# Design review: an antibody Fv against a bacterial putative endonuclease

Target, a putative endonuclease from bacteria: MEKYYVYLLVSLMDNSWYIGYTSNLDERIIQHNSGRTITTSKKMPWEILYYEVSFTKQDAIAREKYLKSGMGRRYLKNRLKNQLDF

Starting antibody, heavy and light chains each numbered sequentially from their first residue: VH: QVQLVQSGAEVKETGESLNISCKVSGNGLTNLLISWVRQMPGNGLEWMGRIDARNSYANYRPSFQGHVTISADKSTSTAYLQWRSLKASDTAMYYCARYEAQKNSSGKEYNVFKIWGQGTMVTVSS VL: EIVMTQSPLTLPVTPGAPASISCRSSQSLVDDDGVSLLDWYLQKPGQSPQLLIYLVSNRLSGVPDRFSGSGSGTDFTLKISRVEAEDVGVYYCMQGLLYTDFGQGTRLEIK

Predicted complex (target, then binder):
């Protein structure tokens, strides 16, 4: 069964968030920390703060859209509040 | 303009420590992303890792993690490659290389290894 | 780790003849923006590596137009339309998507 990760990264430079999805989370984190694109290099290093697993690509895409919305961000802040209080 | 000047050749014995350097010279440097690349005698190029001098974050190829330390001093614009205990297999040429932004044909900017140091030869005898 | 495989490993060429070097990656080098993160370097005898072509096909300023690159995804080619004596050296492809990996190198020789 294929796994699709919907994930949240935090920039250790400015604490900004990045939300995406991938079938290979370990590789995607390495890509974000590659330094090859100017956009990602300005805010690296990036760390994983949270992820969810979906078993269809369509559900992962829908979940990514939700988590990128204002409601989704509020959901994540509430869900992760003990982790974020540091 | 921008240059990477590496420290001189080293002849060492197994078990000794070593610190080699890569000094960045030039104007307007806001982003010091320096990589180290190893070339063993008669062999190709191997990327070892990268240091971001802005925050001292180092990123290593997994096979080099724990074997060397990559660091930087922002105030002197110098990156370092360090061994606590050299092995004979550390005999190699070591290059530093700096990312520099380049636009592709569509105008997007990417970092490329445009500027390379002259190399530091390290010879480790047993 | 992405395995980068070059062919041939040694390339003897008559002066003025074309040359072609193949580079294959064990997985796609395409980033989120649809750009393949593949660069080409030349290391002339006794010198540091020098960048020739970045992001598959973009020739660095000052590199002669006889050098060109093409490809996408996992298959890439560097071409030299007319080899000159100054082109002697080892050519490396390099991926920048996951850490950095170089190909084993292609030694270009004048025969």
């Amino acid at each position: 069964m294929e796994k699709y990760y919907v994930y949240l990264l935090v920039s250790l430079m400015d604490n900004s968030w990045y939300i995406g999805y991938t079938s290979n989370l370990d590789e995607r984190i390495i890509q974000h920390n590659s330094g090859r694109t100017i956009t990602t290099s300005k805010k690296m290093p990036w760390e994983i703060l949270y992820y969810e697993v979906s078993f269809t690509k369509q559900d992962a895409i829908a979940r990514e859209k939700y988590l990128k919305s204002g409601m989704g961000r509020r959901y994540l802040k509430n869900r992760l509040k003990n982790q974020l209080d540091f | 303009q921008v240059q990477l000047v590496q420290s001189g050749a080293e002849v060492k014995e197994t078990g000794e420590s070593l610190n080699i350097s890569c000094k960045v010279s030039g104007n307007g440097l806001t982003n010091l992303l320096i990589s180290w690349v190893r070339q063993m005698p008669g062999n190709g190029l191997e990327w070892m890792g990268r240091i971001d001098a802005r925050n001292s974050y180092a990123n290593y190829r997994p096979s080099f993690q724990g074997h060397v330390t990559i660091s930087a001093d922002k105030s002197t614009s110098t990156a370092y490659l360090q061994w606590r205990s050299l092995k004979a297999s550390d005999t190699a040429m070591y290059y530093c290389a700096r990312y520099e932004a380049q636009k592709n044909s569509s105008g997007k900017e990417y970092n490329v290894f445009k500027i390379w140091g002259q190399g530091t030869m390290v010879t480790v005898s047993s | 780790e992405i395995v980068m495989t070059q062919s041939p490993l040694t390339l003897p060429v008559t002066p003025g003849a074309p040359a072609s070097i193949s580079c294959r990656s064990s997985q796609s080098l395409v980033d989120d923006d649809g750009v393949s993160l593949l660069d080409w370097y030349l290391q002339k005898p006794g010198q540091s590596p020098q960048l020739l072509i970045y992001l598959v096909s973009n020739r660095l300023s000052g590199v002669p137009d006889r050098f060109s690159g093409s490809g996408s995804g996992t298959d890439f080619t560097l071409k030299i339309s007319r080899v000159e004596a100054e082109d002697v050296g080892v050519y490396y492809c390099m991926q920048g998507l996951l850490y950095t990996d170089f190909g084993q190198g292609t030694r270009l020789e004048i025969k």

Every structure and every verdict on binding below was computed, and no experiment stands behind any of them.

1. The first step made two replacements in CDR-L3, light Y99L and light T100D. In this variant the bond with the target was predicted to be stronger than in the starting design, so both were carried forward. Light Tyr99 had packed on the target's Ile30; Leu99 kept that contact and added a hydrogen bond from its own backbone to Ser34. Light Thr100 had made no lasting contact, whereas Asp100 formed a salt bridge with the target's Arg36. Heavy Tyr99 lost its packing on Gly35. The new pairing of opposite charges probably helped, though the two replacements were not separated.

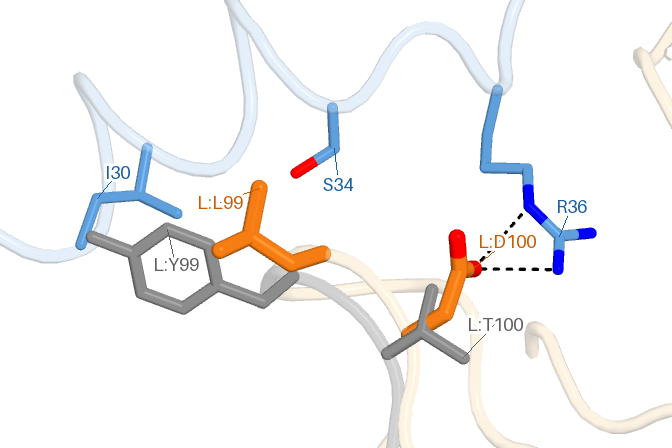
Close-up of light Y99L and T100D near the target's Ile30, Ser34 and Arg36, with old side chains in gray, new ones in orange and target residues in blue. Only one of the repeated predictions is pictured each time, with dashes for its possible hydrogen bonds; the text counts only contacts that most of the models share.

2. The next step changed CDR-L1 twice, with light D32E and light L37Y. Against the incumbent, the pair was predicted to leave the binder essentially unchanged, and it was not carried forward. Light Asp32 had held a salt bridge with the target's Arg28; Glu32 made a hydrogen bond to Gln31 instead. Light Leu37 had only brushed Arg36, while Tyr37 packed against it. Elsewhere, heavy Arg54 lost its contacts with Lys42, and heavy Ala101 its packing on Ile38. Gains and losses may simply have offset one another.

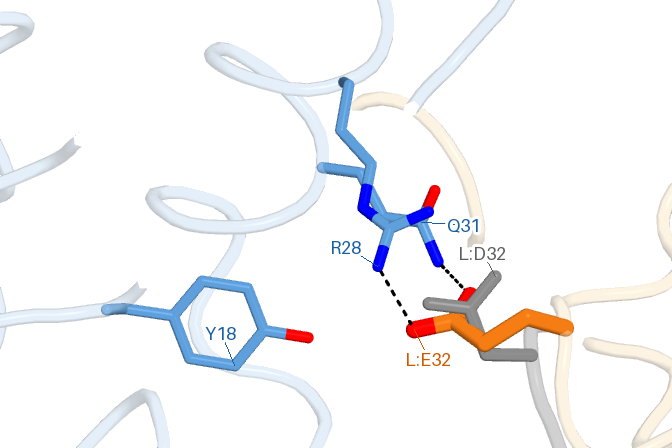
Close-up of light D32E near the target's Tyr18, Arg28 and Gln31.

3. This step combined heavy L33I in CDR-H1, heavy R50P in CDR-H2 and light G96E in CDR-L3. The variant was predicted to bind the target far worse than the incumbent, and it was dropped. In the incumbent, heavy Leu33 packed on Met44 of the target, heavy Arg50 packed on Ser34 and hydrogen-bonded to the backbone of Asn33 and Ser34, and light Gly96 lightly touched Ser34 and Arg36. The variant's placement on the target was too uncertain for its new contacts to be read. Proline cannot supply the hydrogen bonds of the arginine side chain, which may have contributed.

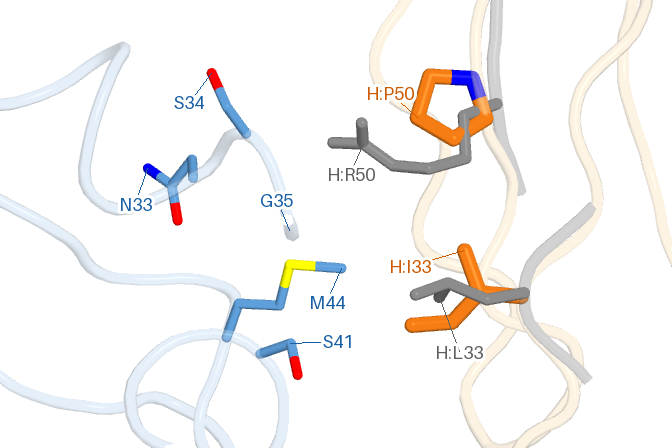
Close-up of heavy R50P and L33I, with the variant laid onto the earlier design's pose, near the target's Asn33, Ser34, Gly35, Ser41 and Met44.

4. Here the replacements were heavy L33A in CDR-H1, with light Q95S and light G96A in CDR-L3. This variant was predicted to bind the target less tightly than the incumbent, which stayed in place. Heavy Ala33 lost the packing on Met44 that Leu33 had provided. Light Gln95 had grazed Arg36, and Ser95 made no lasting contact. Light Ala96 did pack on Arg36, and heavy Tyr99 packed on Gly35, but light Leu99 lost both its packing on Ile30 and its backbone hydrogen bond to Ser34. The lost nonpolar contact is a likely part of the cost.

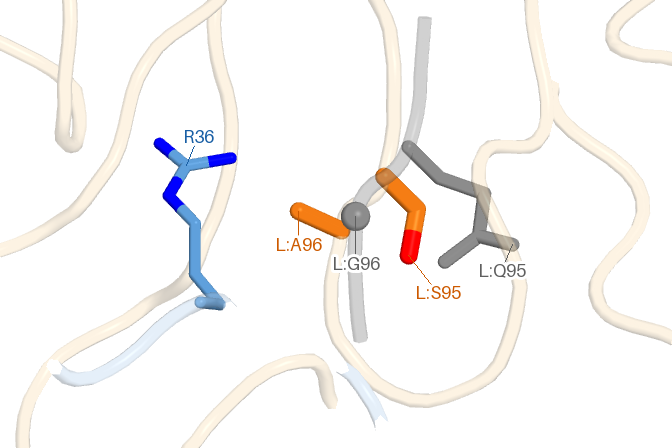
Close-up of light G96A and Q95S near the target's Arg36.

5. This step made heavy R50T and heavy N55G in CDR-H2, plus light G96V in CDR-L3. In the combined variant, the bond with the target was predicted to be weaker than in the incumbent, and the changes were not kept. Heavy Thr50 replaced an arginine that had bonded to the backbone of Asn33 and Ser34, and made no lasting contact. Heavy Asn55 had packed on Met13 and hydrogen-bonded to the backbone of Met44; Gly55 did neither. Light Val96 packed on Arg36, and heavy Tyr99 gained contacts with Ser34 and Gly35. Those gains presumably did not repay the lost polar anchors.

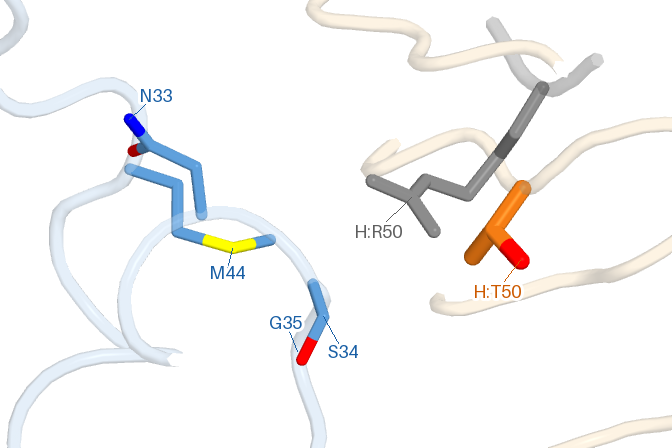
Close-up of heavy R50T near the target's Asn33, Ser34, Gly35 and Met44.

6. The replacements were heavy R54H and heavy Y57V in CDR-H2, and light G96Y in CDR-L3. Against the incumbent, they were predicted to leave a much poorer binder, and none was retained. Heavy Arg54 had bonded to the backbone of Ser41 and Lys42 and packed on Lys42; His54 only grazed Met13. Heavy Tyr57 had packed on Asn33 and Pro45, while Val57 reached only Pro45. Light Tyr96 and heavy Phe113 both packed on Arg36, yet light Gln27 lost its hydrogen bond to Glu27. The missing Arg54 bonds may account for much of the drop.

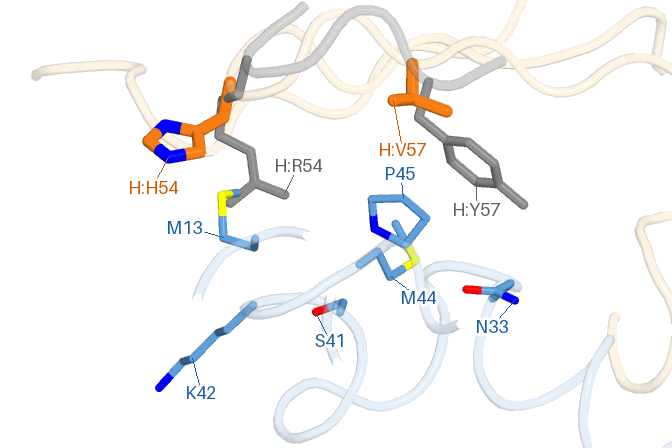
Close-up of heavy R54H and Y57V near the target's Met13, Asn33, Ser41, Lys42, Met44 and Pro45.

7. This step joined heavy Y57F in CDR-H2, heavy Y99L in CDR-H3 and a return of light L37Y in CDR-L1. The variant was predicted to bind the target better than the incumbent, and it became the new one. Heavy Phe57 kept Tyr57's packing on Asn33 and Pro45 and added Met44. Heavy Leu99 packed on Gly35 and Arg36, which Tyr99 had only skimmed, and light Tyr37 packed on Arg36. Light Asp32 now hydrogen-bonded to Thr22. Fuller nonpolar packing is a reasonable explanation, but no single replacement can claim the gain.

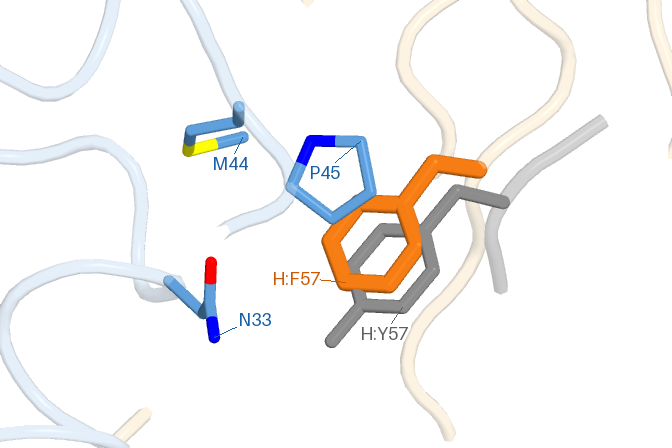
Close-up of heavy Y57F near the target's Asn33, Met44 and Pro45.

8. Three CDR-H2 positions changed: heavy R50F, heavy N59R and heavy F57Y, the last restoring the original tyrosine. This variant was predicted to bind about as tightly as the incumbent, which was left as it was. Heavy Phe50 gave up Arg50's hydrogen bonds to the backbone of Asn33 and Ser34, but packed on Ser34 and Met44. Heavy Tyr57 held the same three residues as Phe57, and Arg59, like Asn59, made only light contact. At position 50, aromatic packing may have made up for the lost polar bonds.

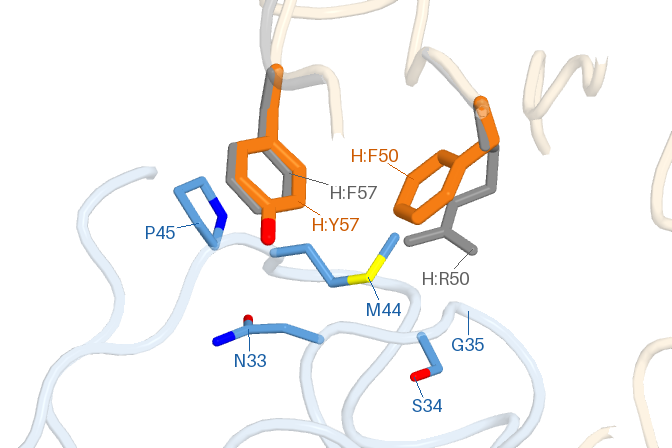
Close-up of heavy F57Y and R50F near the target's Asn33, Ser34, Gly35, Met44 and Pro45.

9. Two CDR-L3 replacements followed, light M94D and light D100Q. In this variant, the bond with the target was predicted to be weaker than in the incumbent, so neither was adopted. Light Met94 had only brushed Arg36, and Asp94 made no lasting contact. Light Asp100 had held a salt bridge with Arg36; Gln100 held nothing. Heavy Phe57 also lost its packing on Asn33 and Met44. Glutamine carries no charge to pair with Arg36, a probable reason for the decline.

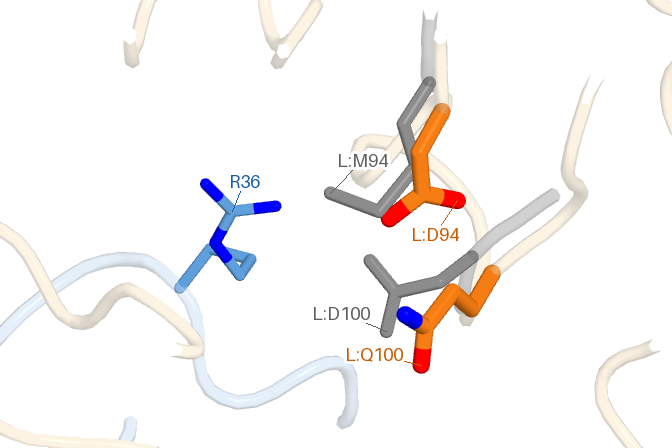
Close-up of light D100Q and M94D near the target's Arg36.

10. This step paired heavy L99Y, a return to the original CDR-H3 residue, with light L98R in CDR-L3. Against the incumbent, the pair was predicted to leave a far poorer binder, and it was rejected. Heavy Tyr99 still packed on Gly35 and Arg36, as Leu99 had. Light Leu98 had packed on Glu27 and Ile30; Arg98 formed a salt bridge with Glu27 but lost Ile30, and light Gln27 lost its hydrogen bond to Glu27. Putting a charge where a nonpolar side chain had met Ile30 was probably unfavorable, despite the new salt bridge.

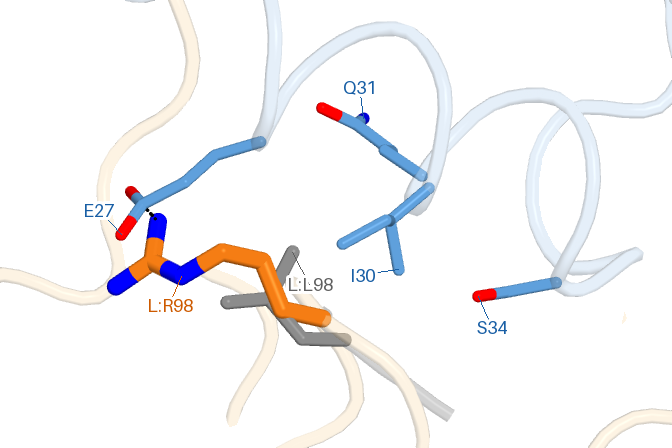
Close-up of light L98R near the target's Glu27, Ile30, Gln31 and Ser34.

11. The replacements were heavy L33F in CDR-H1, with heavy K108Y and heavy F113L in CDR-H3. The variant was predicted to bind the target better than the incumbent, and all three were carried forward. Heavy Leu33 had by then only skimmed Met44 and its neighbors, whereas Phe33 packed on Gly35 and Met44. Position 108 made no lasting contact before or after, and Leu113 touched Arg36 more lightly than Phe113 had. Heavy Asn59 gained a hydrogen bond to the backbone of Asn33. The larger nonpolar surface at position 33 is the likeliest contributor, though it was not tested alone.

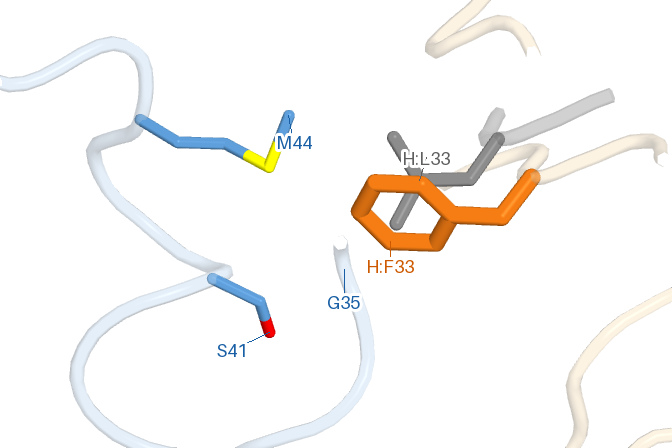
Close-up of heavy L33F near the target's Gly35, Ser41 and Met44.

12. Next came heavy Q102L in CDR-H3, light D32E in CDR-L1 and light L60A in CDR-L2. This variant was predicted to bind the target about as tightly as the incumbent, which was kept. Heavy position 102 and light position 60 made no lasting contact with either residue. Light Glu32 preserved Asp32's hydrogen bond to Thr22, packed on it, and added a bond to the backbone of Ser23. The acidic group common to both residues may explain why position 32 tolerated the exchange.

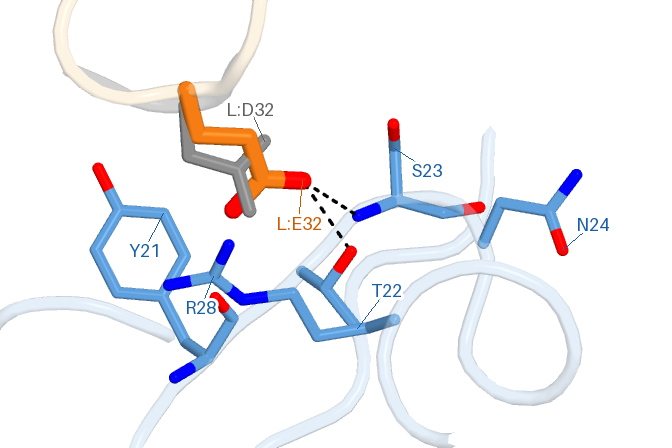
Close-up of light D32E near the target's Tyr21, Thr22, Ser23, Asn24 and Arg28.

13. This step made heavy F33Y in CDR-H1 and heavy L99F and heavy N111R in CDR-H3. In the combined variant, the bond with the target was predicted to be weaker than in the incumbent, and the changes were set aside. Heavy Tyr33 and Phe99 kept the packing of the residues they replaced. Arg111 retained the hydrogen bonds to Gly35 and Arg36 and reached Ile38 and Ser41, but no longer packed on Arg36. Light Asp39 lost its salt bridge with Arg36. A second positive charge beside Arg36 may have been unwelcome.

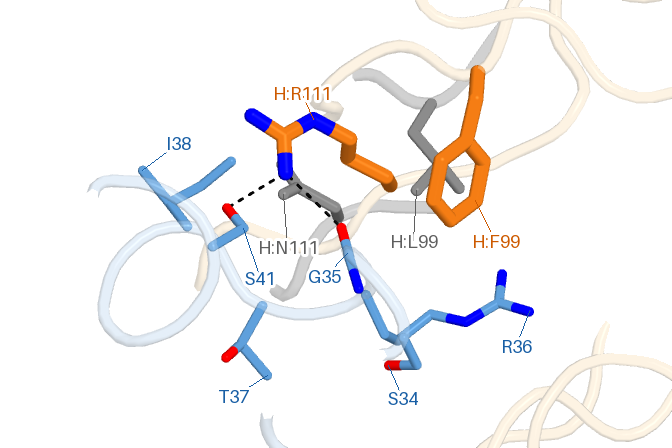
Close-up of heavy N111R and L99F near the target's Ser34, Gly35, Arg36, Thr37, Ile38 and Ser41.

14. Here heavy R54S in CDR-H2 was combined with heavy L99D and heavy V112Y in CDR-H3. Against the incumbent, this was predicted to leave a much poorer binder, and nothing was kept. Heavy Arg54 had bonded to the backbone of Ser41 and Lys42, Leu99 had packed on Gly35 and Arg36, and Val112 had lightly touched Arg36. The model could not settle on a reliable placement for the variant, so the contacts do not show which replacement did the harm.

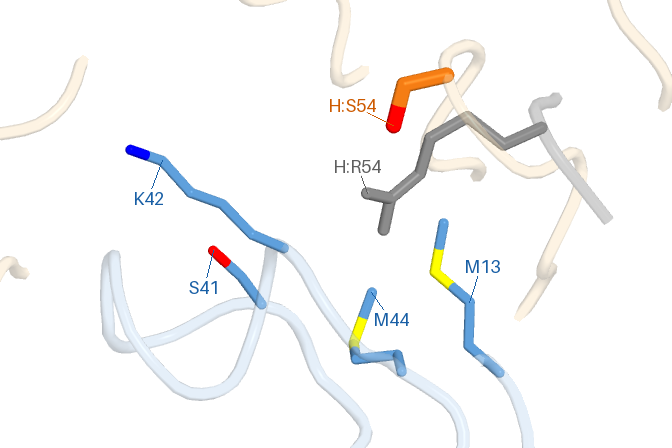
Close-up of heavy R54S near the target's Met13, Ser41, Lys42 and Met44.

15. The replacements were heavy R50S and heavy N55E in CDR-H2, and heavy E109Q in CDR-H3. The variant was predicted to bind the target far worse than the incumbent, which remained. Heavy Arg50 had bonded to the backbone of Ser34 while sitting close to the like-charged Arg36; Ser50 made no lasting contact. Glu55 packed on Met13 and Pro45 but lost Asn55's hydrogen bond to the backbone of Met44. Gln109 still packed on Ile38, as Glu109 had. Losing two polar anchors probably mattered more than the added packing.

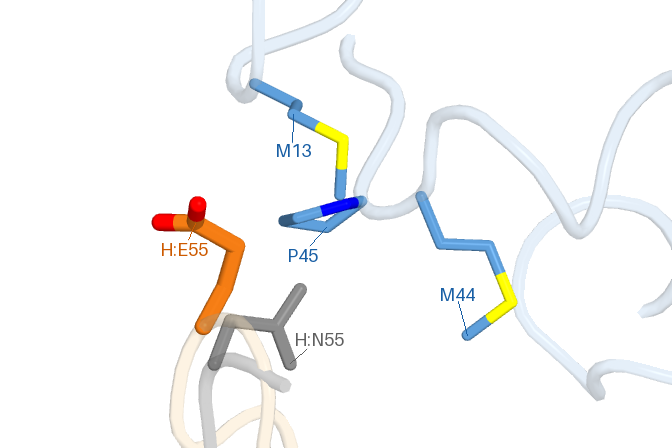
Close-up of heavy N55E near the target's Met13, Met44 and Pro45.

16. This step combined heavy F33A in CDR-H1, heavy Y110R in CDR-H3 and light L99I in CDR-L3. It was predicted to bind the target much less tightly than the incumbent, and it was discarded. The whole binder shifted on the target. Heavy Ala33 lost Phe33's packing on Gly35 and Met44, and Arg110 placed a positive charge near Arg36, where Tyr110 had packed. Light Ile99 held Ile30 and touched Glu27 but lost Ser34, while heavy Arg54 lost its bonds to Ser41 and Lys42. The smaller residue at 33 and the clash of like charges were both plausible causes.

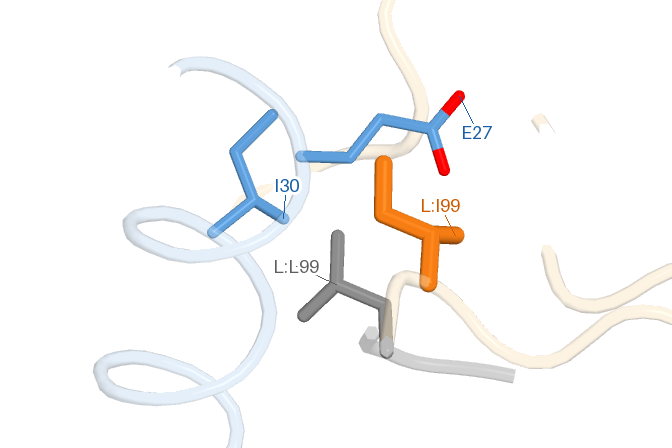
Close-up of light L99I, with the old binder laid onto the new pose, near the target's Glu27 and Ile30.

The best design overall was the one reached at step 11, predicted to bind far more strongly than the starting antibody. It carried heavy L33F, Y57F, Y99L, K108Y and F113L, and light L37Y, Y99L and T100D.

Final design: VH: QVQLVQSGAEVKETGESLNISCKVSGNGLTNLFISWVRQMPGNGLEWMGRIDARNSFANYRPSFQGHVTISADKSTSTAYLQWRSLKASDTAMYYCARLEAQKNSSGYEYNVLKIWGQGTMVTVSS VL: EIVMTQSPLTLPVTPGAPASISCRSSQSLVDDDGVSYLDWYLQKPGQSPQLLIYLVSNRLSGVPDRFSGSGSGTDFTLKISRVEAEDVGVYYCMQGLLLDDFGQGTRLEIK

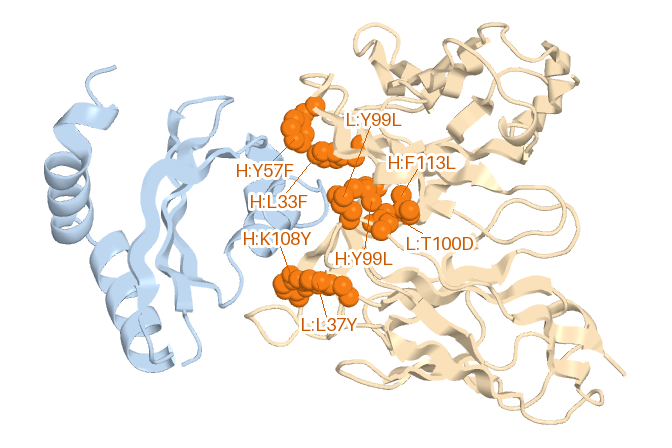
The whole final complex, with the target in pale blue, the binder in pale orange and the side chains that differ from the start as orange spheres.

**What this target wants from a binder**

The predictions favored a heavy chain that combined nonpolar packing with bonds to the target's backbone. At heavy 33, a large nonpolar side chain suited Gly35 and Met44; both variants with alanine there were poorer, and tyrosine kept the contacts without showing a benefit. Heavy 57 favored a broad aromatic ring against Asn33, Met44 and Pro45, with phenylalanine and tyrosine hard to tell apart. Heavy Leu99 packed well on Gly35 and Arg36, but its advantage over tyrosine was never isolated.

Heavy Arg54, bonded to the backbone of Ser41 and Lys42, and heavy Asn55, bonded to that of Met44, were worth keeping: every variant that replaced either was poorer, though always alongside other changes. Heavy 50 was more open. Arginine and phenylalanine both served, while threonine, serine and proline appeared only in poorer variants. Heavy Asn111 was best left alone on present evidence.

On the light chain, the predictions favored leucine at 98 and 99 against the patch around Ile30, and aspartate at 100 to pair with Arg36. Position 32 accepted either acidic residue. Glycine at 96 was the safer choice, since every larger residue tried there came in a poorer variant, even when it packed on Arg36.

The main things to avoid were extra positive charge near Arg36, charge in place of the leucine facing Ile30, and small side chains at heavy 33. Because replacements were nearly always made together, these lessons are best treated as leads to test one at a time.